# Single edits to a minibinder against the toxin YhaV

The starting design is a 63-residue minibinder that lays its strands and their adjoining loops across a largely helical face of the bacterial toxin YhaV. All structures and changes in binding described here are computed predictions, not laboratory measurements.

Target sequence: MIDRAAVKEWKIYLHPCFGSQLIALVDEVESLRVKHPESYQKKAATKLLAAVFKVINSEIGADPTQAKFRQGSTLGDHNRHWFRAKFLMQYRLFFRYSEQYKTIILAWMNDLETKRAYGNKRDAYKVFAMMLDGGYPPDDWETLLKQAQAMDAYHQPDAER

Starting binder sequence: DFVIASFPGVSAEAAERHLREYRRRHGVPIDAMVVGRPLRVVLFIPPEEAERFLREFREELRR

The two are predicted to dock like this:
């Protein structure tokens, strides 16, 4: 018998800021698979997609409340309720969660031009802080969730084991 | 290794149902994402297992 733990898993939504990035990445990897069927698994986009899936499913989705996701005041003192997962050295995936509703909203990931290195205005934290200042993704939880639900572009596989 | 398969016009519910049934039928976990418009199933499993998964899914869709 494959018994499901009674513990409720976290519900994951994608805000359009991240959802569009994930869809574009899947599209790129599919294109590489068609063009380079024997080598596409070695391509950077393919490795990135695999890493993104692992971070979403095995790290954030397993427990978004972990201390390692806290960025402190790096996004500014008013944005301490935003978290991020680090992976592949220079990538950051920004998200929020609600423990009350057991819900995670994945909001945005930097690309290589906005990675942490070299402290310029393309720094991932600077870029995301500017996005928050601009109101997209919105900081209001209800609005953020409504926009993520309206996208409806990600469906978690049944995690039954 | 992983495999990407695209199923335009297939609902998320049908893809998720097949994933559950496949796991039950063969006793193996399947790491997968269901994402995009059109919907894609991204399988993070060996190619030979993905071939069986896709074959069975296509057969179910013919019904």

Near the binder's N-terminus, F2 nestles among target V29, T46, L49 and A50 and makes a backbone hydrogen bond to target Y40. Binder I4 rests against target V29 and E30. On the third strand, binder R40 and V42 meet target V26, and R40 forms salt bridges with target D27 and E30. Binder D31, M33 and F44 gather around target F53. Along the target's C-terminal stretch, Y154 meets binder M33 and V35, while H155 meets binder A12 and V34.

## R40E

R40E, on the binder's third strand, is likely a setback for predicted binding. In the parent, meaning the best design so far, the arginine lies against target V26 and pairs with target D27 and E30. The variant cannot be placed reliably on the target. Glutamate would bring a negative charge to an acidic patch, so repulsion plausibly compounds the loss of the salt bridges.

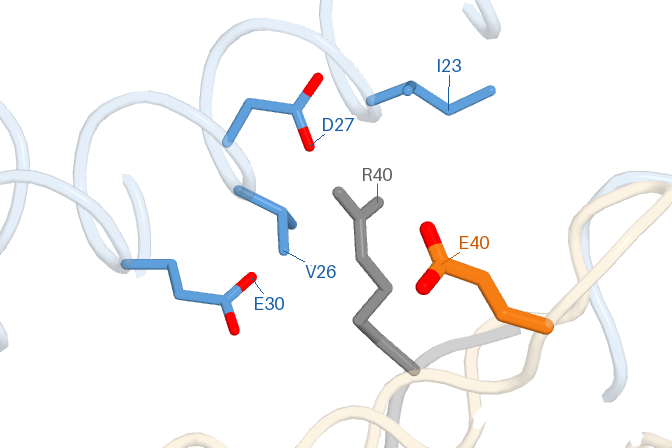
R40E laid onto the parent's pose, with the old side chain in gray, the new one in orange and target I23, V26, D27 and E30 in blue. These views use one predicted model apiece and draw its polar contacts as dashes; the text counts only contacts that most of the models share.

## F44Q

Relative to the parent, F44Q leaves the predicted association with the target about the same. This loop residue leans on target F53 as either phenylalanine or glutamine, suggesting that the contact does not require an aromatic ring. Elsewhere, binder D1 gains a hydrogen bond to target Q41 and binder F2 reaches target F53, while binder A12 leaves target H155. The edit is not kept.

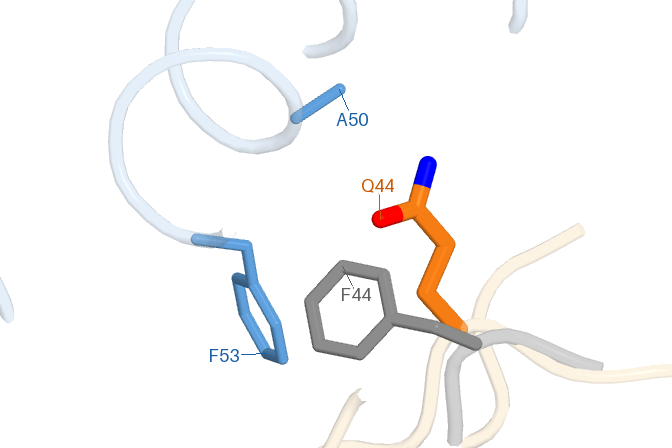
F44Q beside target A50 and F53.

## D1L

Following D1L, the target is expected to be bound about as well as by the parent. The binder's first residue only grazes target Q41, whether it is aspartate or leucine. A hydrophobic side chain probably finds little to bury at this chain end, and the parent stands.

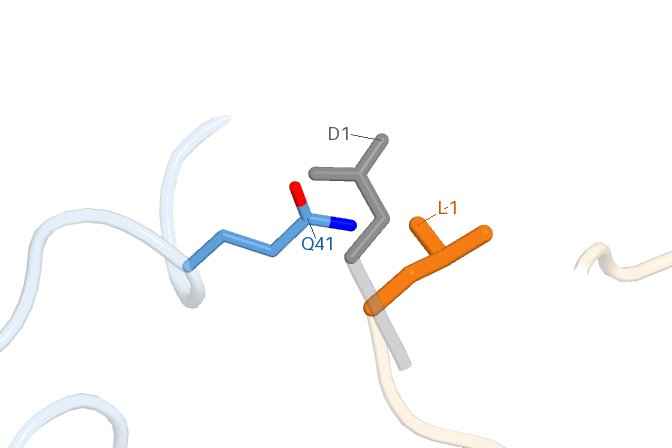
D1L near target Q41.

## F44R

R in place of F at this loop position, F44R, is likely a wash in predicted binding. Arginine preserves the contact with target F53, perhaps by laying its long chain or flat charged group against the ring. Binder F2 also reaches target F53, and binder D31 gains a hydrogen bond to target N57. These additions bring no net advantage, and phenylalanine stays.

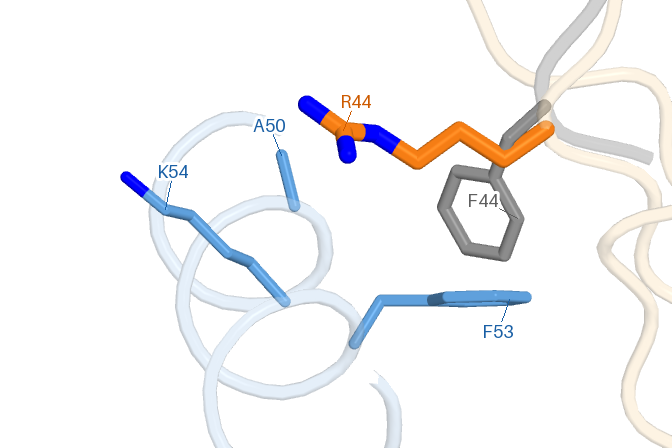
F44R with target A50, F53 and K54.

## F44V

Compared with the parent, F44V weakens the modelled association. Phenylalanine reaches from its loop to target F53, whereas the valine variant has no dependable placement. Since glutamine and arginine are both tolerated, reach appears to matter more than hydrophobicity here. Valine is short and branches close to the backbone, which may leave a gap or strain the loop.

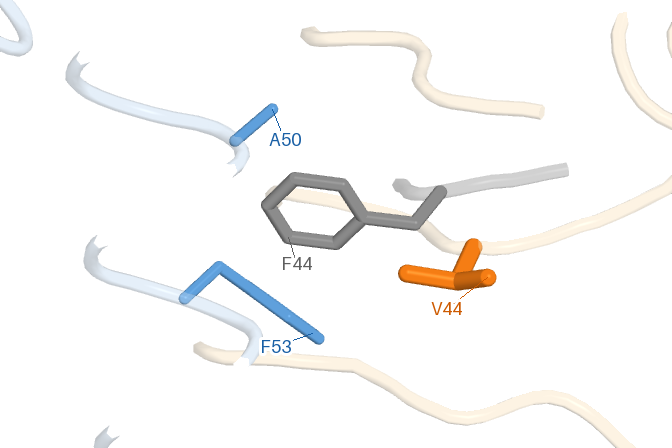
F44V alongside target A50 and F53.

## R40V

After R40V, the target is predicted to be bound less well than by the parent. Valine generally suits a strand, but it cannot reproduce arginine's salt bridges to target D27 and E30, and the variant's position on the target is uncertain. Because valine is neutral, the result suggests that losing arginine is costly even without added repulsion.

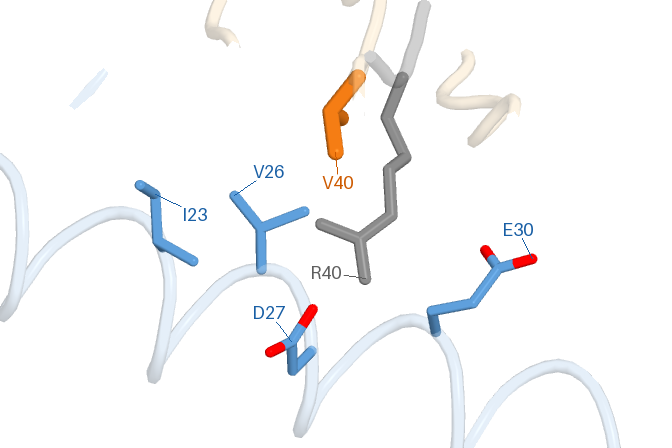
R40V with target I23, V26, D27 and E30.

## A12R

A12R, in the binder's first helix, likely makes little difference to computed binding. Alanine touches target H155, while arginine instead lies against target D152 and A153 and forms a salt bridge with D152. The new pairing may only repay the cost of ordering a flexible side chain and stripping water from the charges. The edit is not carried forward.

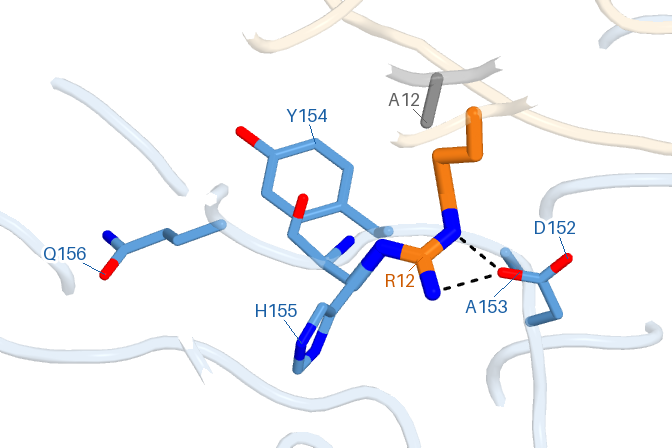
A12R beside the target stretch from D152 to Q156.

## I4M

Relative to the parent, I4M strengthens the predicted association with the target. Isoleucine on the first strand contacts target V29 and E30, and methionine keeps these neighbours while extending to target V26. Its longer, unbranched side chain probably follows the hydrophobic surface of the helix more closely. This variant becomes the parent.

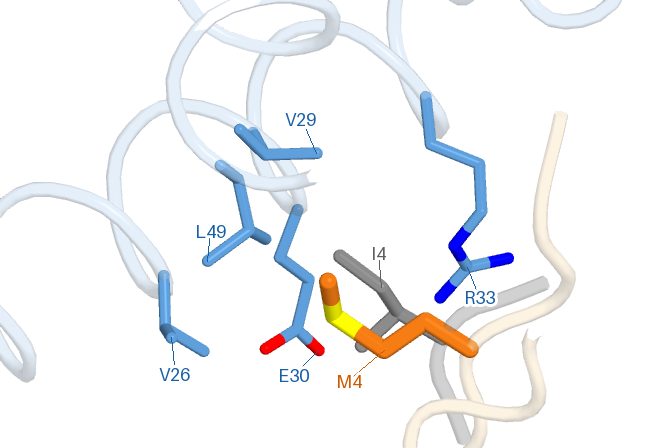
I4M among target V26, V29, E30, R33 and L49.

## R40N

Following R40N, the target is expected to be held less well than by the new parent. Asparagine still touches target V26, but the salt bridges to target D27 and E30 are gone. A short, neutral polar group thus seems a poor substitute for a positive charge that can reach the acidic pair.

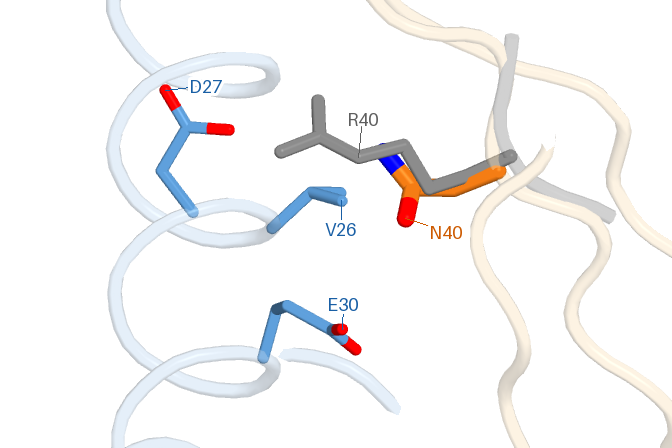
R40N facing target V26, D27 and E30.

## M4W

M4W is likely a step backward in predicted binding. Methionine fits against target V26, V29 and E30, but with tryptophan no trustworthy arrangement of the complex emerges. A site that accepts isoleucine and favors methionine may lack room for a broad, rigid ring system. Methionine is retained.

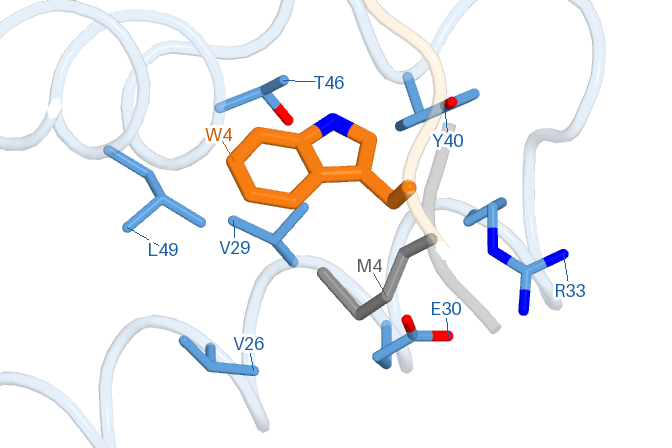
M4W amid target V26, V29, E30, R33, Y40, T46 and L49.

## R40M

Against the parent, R40M greatly weakens the computed association. Methionine could in principle mimic the part of arginine that lies on target V26, but it offers no charge to target D27 and E30, and the variant's binding mode is unresolved. Together with the glutamate, valine and asparagine results, this points to positive charge as the missing feature, although it does not explain why methionine fares so badly.

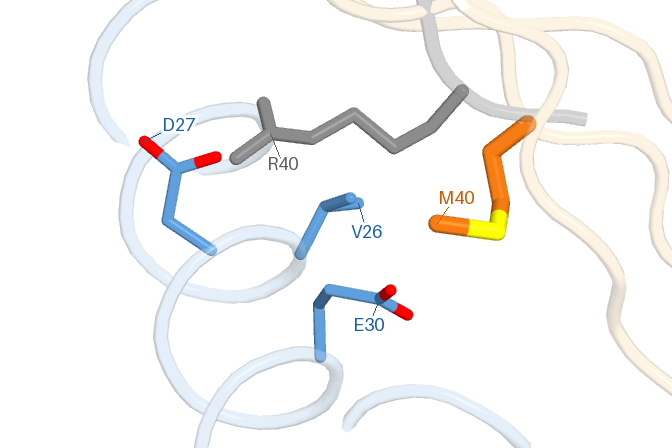
R40M next to target V26, D27 and E30.

## D31Y

With D31Y, the target is predicted to be bound worse than by the parent. Both side chains contact target F53 from a binder loop, but the binder shifts in the variant. Binder M4 gains a backbone hydrogen bond to target Y40, binder S6 meets target E30 and binder L39 meets target A153. Meanwhile, binder F2 loses target V29 and L49. The bulkier residue may displace the binder enough to loosen F2, at a cost the new contacts do not cover.

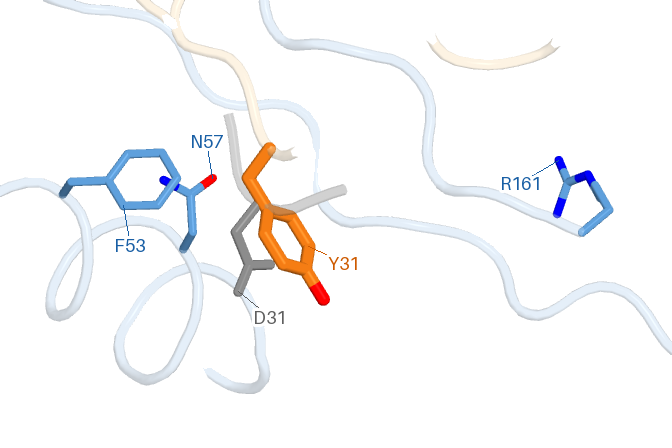
D31Y with target F53, N57 and R161.

## V35A

V35A is likely a major setback for modelled binding. In the current parent, this second-strand valine sits against target L22 and V26, while the alanine variant cannot be positioned with any certainty. Trimming the side chain probably leaves a hollow in a hydrophobic contact. Alanine also favors strands less than valine does, so the binder's own sheet may suffer.

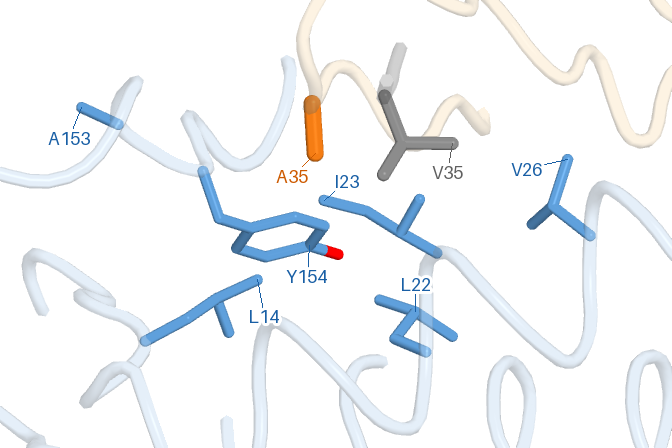
V35A among target L14, L22, I23, V26, A153 and Y154.

## R23Y

Relative to the parent, R23Y does not appreciably alter the predicted association. From the first helix, arginine donates a hydrogen bond to the backbone of target E160 and rests against target R161. Tyrosine merely brushes target A6, and the binder changes position. The lost contacts involve the very end of the target chain, which may be too mobile to contribute much. The parent is unchanged.

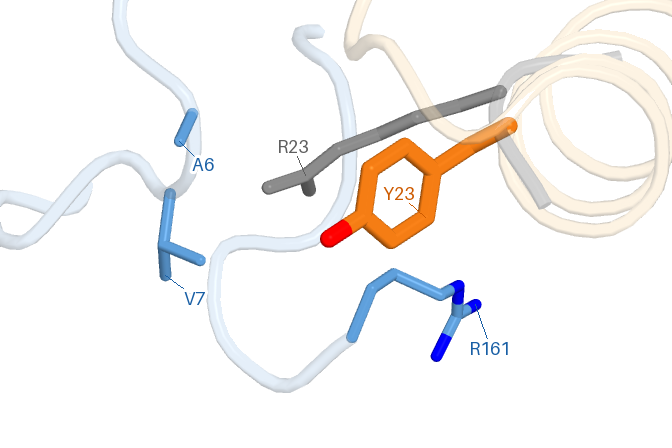
R23Y, with the old binder laid onto the new pose, near target A6, V7 and R161.

## P46A

Following P46A, the target is expected to be bound far better than by the parent. Neither proline nor alanine at this loop position makes a lasting contact with the target. The binder nevertheless settles differently: its F2 gains contacts with target Y40 and Q41, its M4 reaches target R33, and its A12 leaves target H155.

Local contacts do not explain the gain. One possibility is that removing proline's backbone constraint relaxes the loop and lets the binder seat its N-terminal segment more fully. The variant, which also carries I4M, becomes the parent.

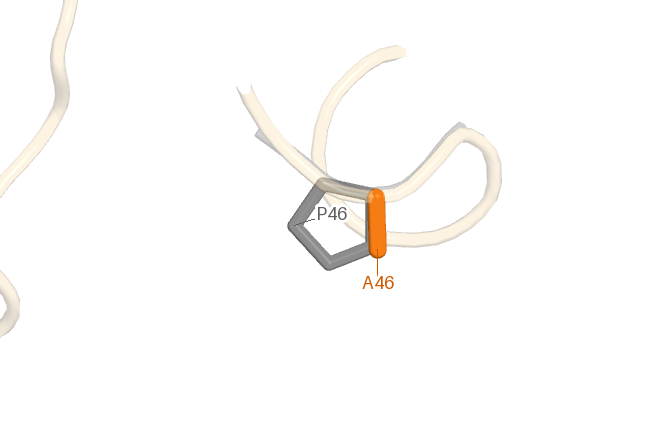
P46A, with no target residue close enough to be drawn.

## E16L

E16L is likely a severe loss for predicted binding. In the current parent, this first-helix glutamate lies against target H155 and forms a hydrogen bond with it. Leucine cannot make that bond and touches target P157 instead. Binder F2 gains target A50 but loses its packing against target Y40 and Q41, and binder M4 loses target R33. These lost contacts are the ones that arrived with P46A, which suggests that the link to H155 helps hold the whole binder in position.

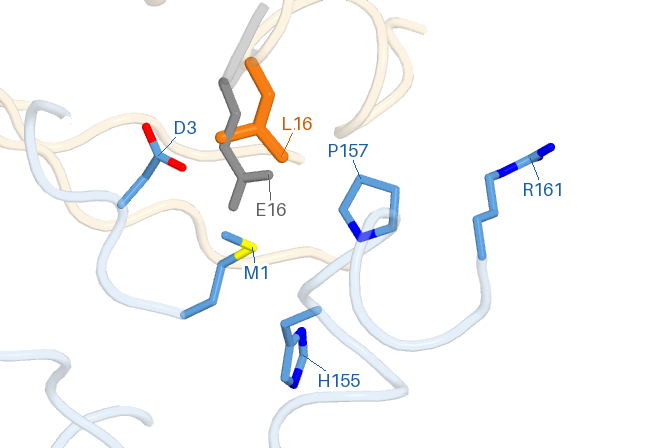
E16L with target M1, D3, H155, P157 and R161.

## E16D

Compared with the parent, E16D sharply weakens the modelled association. Aspartate keeps the charge but gives up target H155, bonding instead to the backbone of target D158, close to that residue's own negative charge. The binder shifts, so that its M4 meets target V26, its A12 meets target H155, and its V34 forms a backbone hydrogen bond with that histidine. Packing is lost between binder V35 and target V26, and between binder R40 and target E30. Read alongside E16L, the result suggests that this position needs glutamate's length as well as its polar tip.

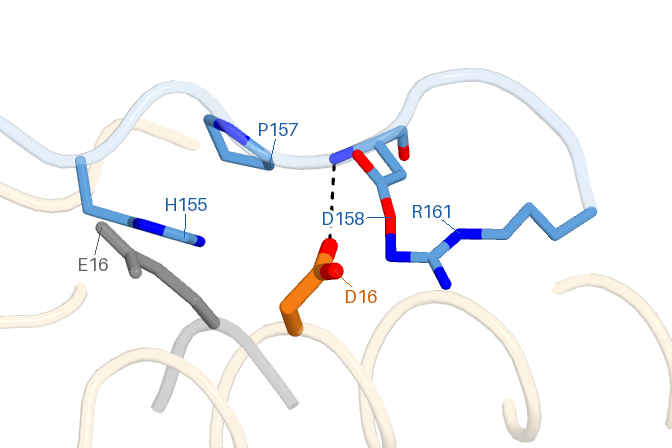
E16D beside target H155, P157, D158 and R161.

## I4M and P46A together

The best design overall carries I4M and P46A. It is predicted to bind far better than the starting design, and its interface is modelled with confidence.

Final binder sequence: DFVMASFPGVSAEAAERHLREYRRRHGVPIDAMVVGRPLRVVLFIAPEEAERFLREFREELRR

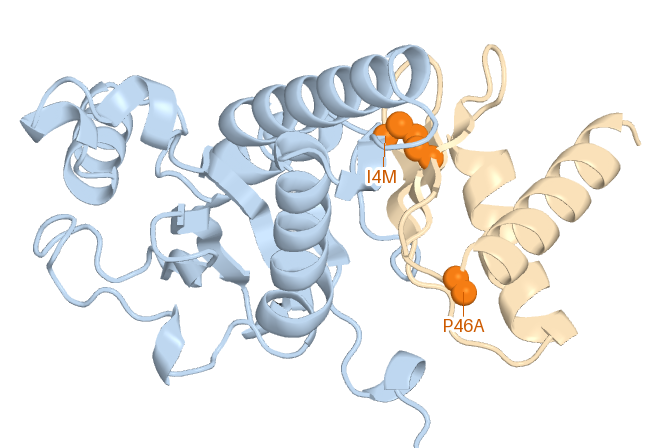
The whole final complex, with the target in pale blue, the binder in pale orange and the side chains changed by I4M and P46A as orange spheres.

## What YhaV asks of a binder

The predictions favor well-fitted hydrophobic side chains across the target's helical face. Binder F2, never itself edited, sits among target V29, Y40, Q41, T46 and L49. At binder position 4, flexible methionine does better than isoleucine or bulky tryptophan and finishes against target V29, E30 and R33. Binder V35 covers target V26 and is strongly preferred to alanine. Around target F53, beside the unedited binder M33, position 44 accepts phenylalanine, glutamine or arginine but disfavors short valine, and position 31 does better with aspartate than with tyrosine.

The favored polar contacts are specific. Binder position 40 calls for arginine opposite target D27 and E30, since the acidic, neutral polar and hydrophobic replacements tried all lower predicted binding. Binder position 16 calls for glutamate to reach target H155, and both leucine and the shorter aspartate are best avoided. By contrast, the edits tried at binder positions 1, 12 and 23 change little, even when they add a salt bridge. Away from direct contact, the predictions strongly favor alanine over proline at binder position 46, apparently for its effect on how the rest of the binder sits.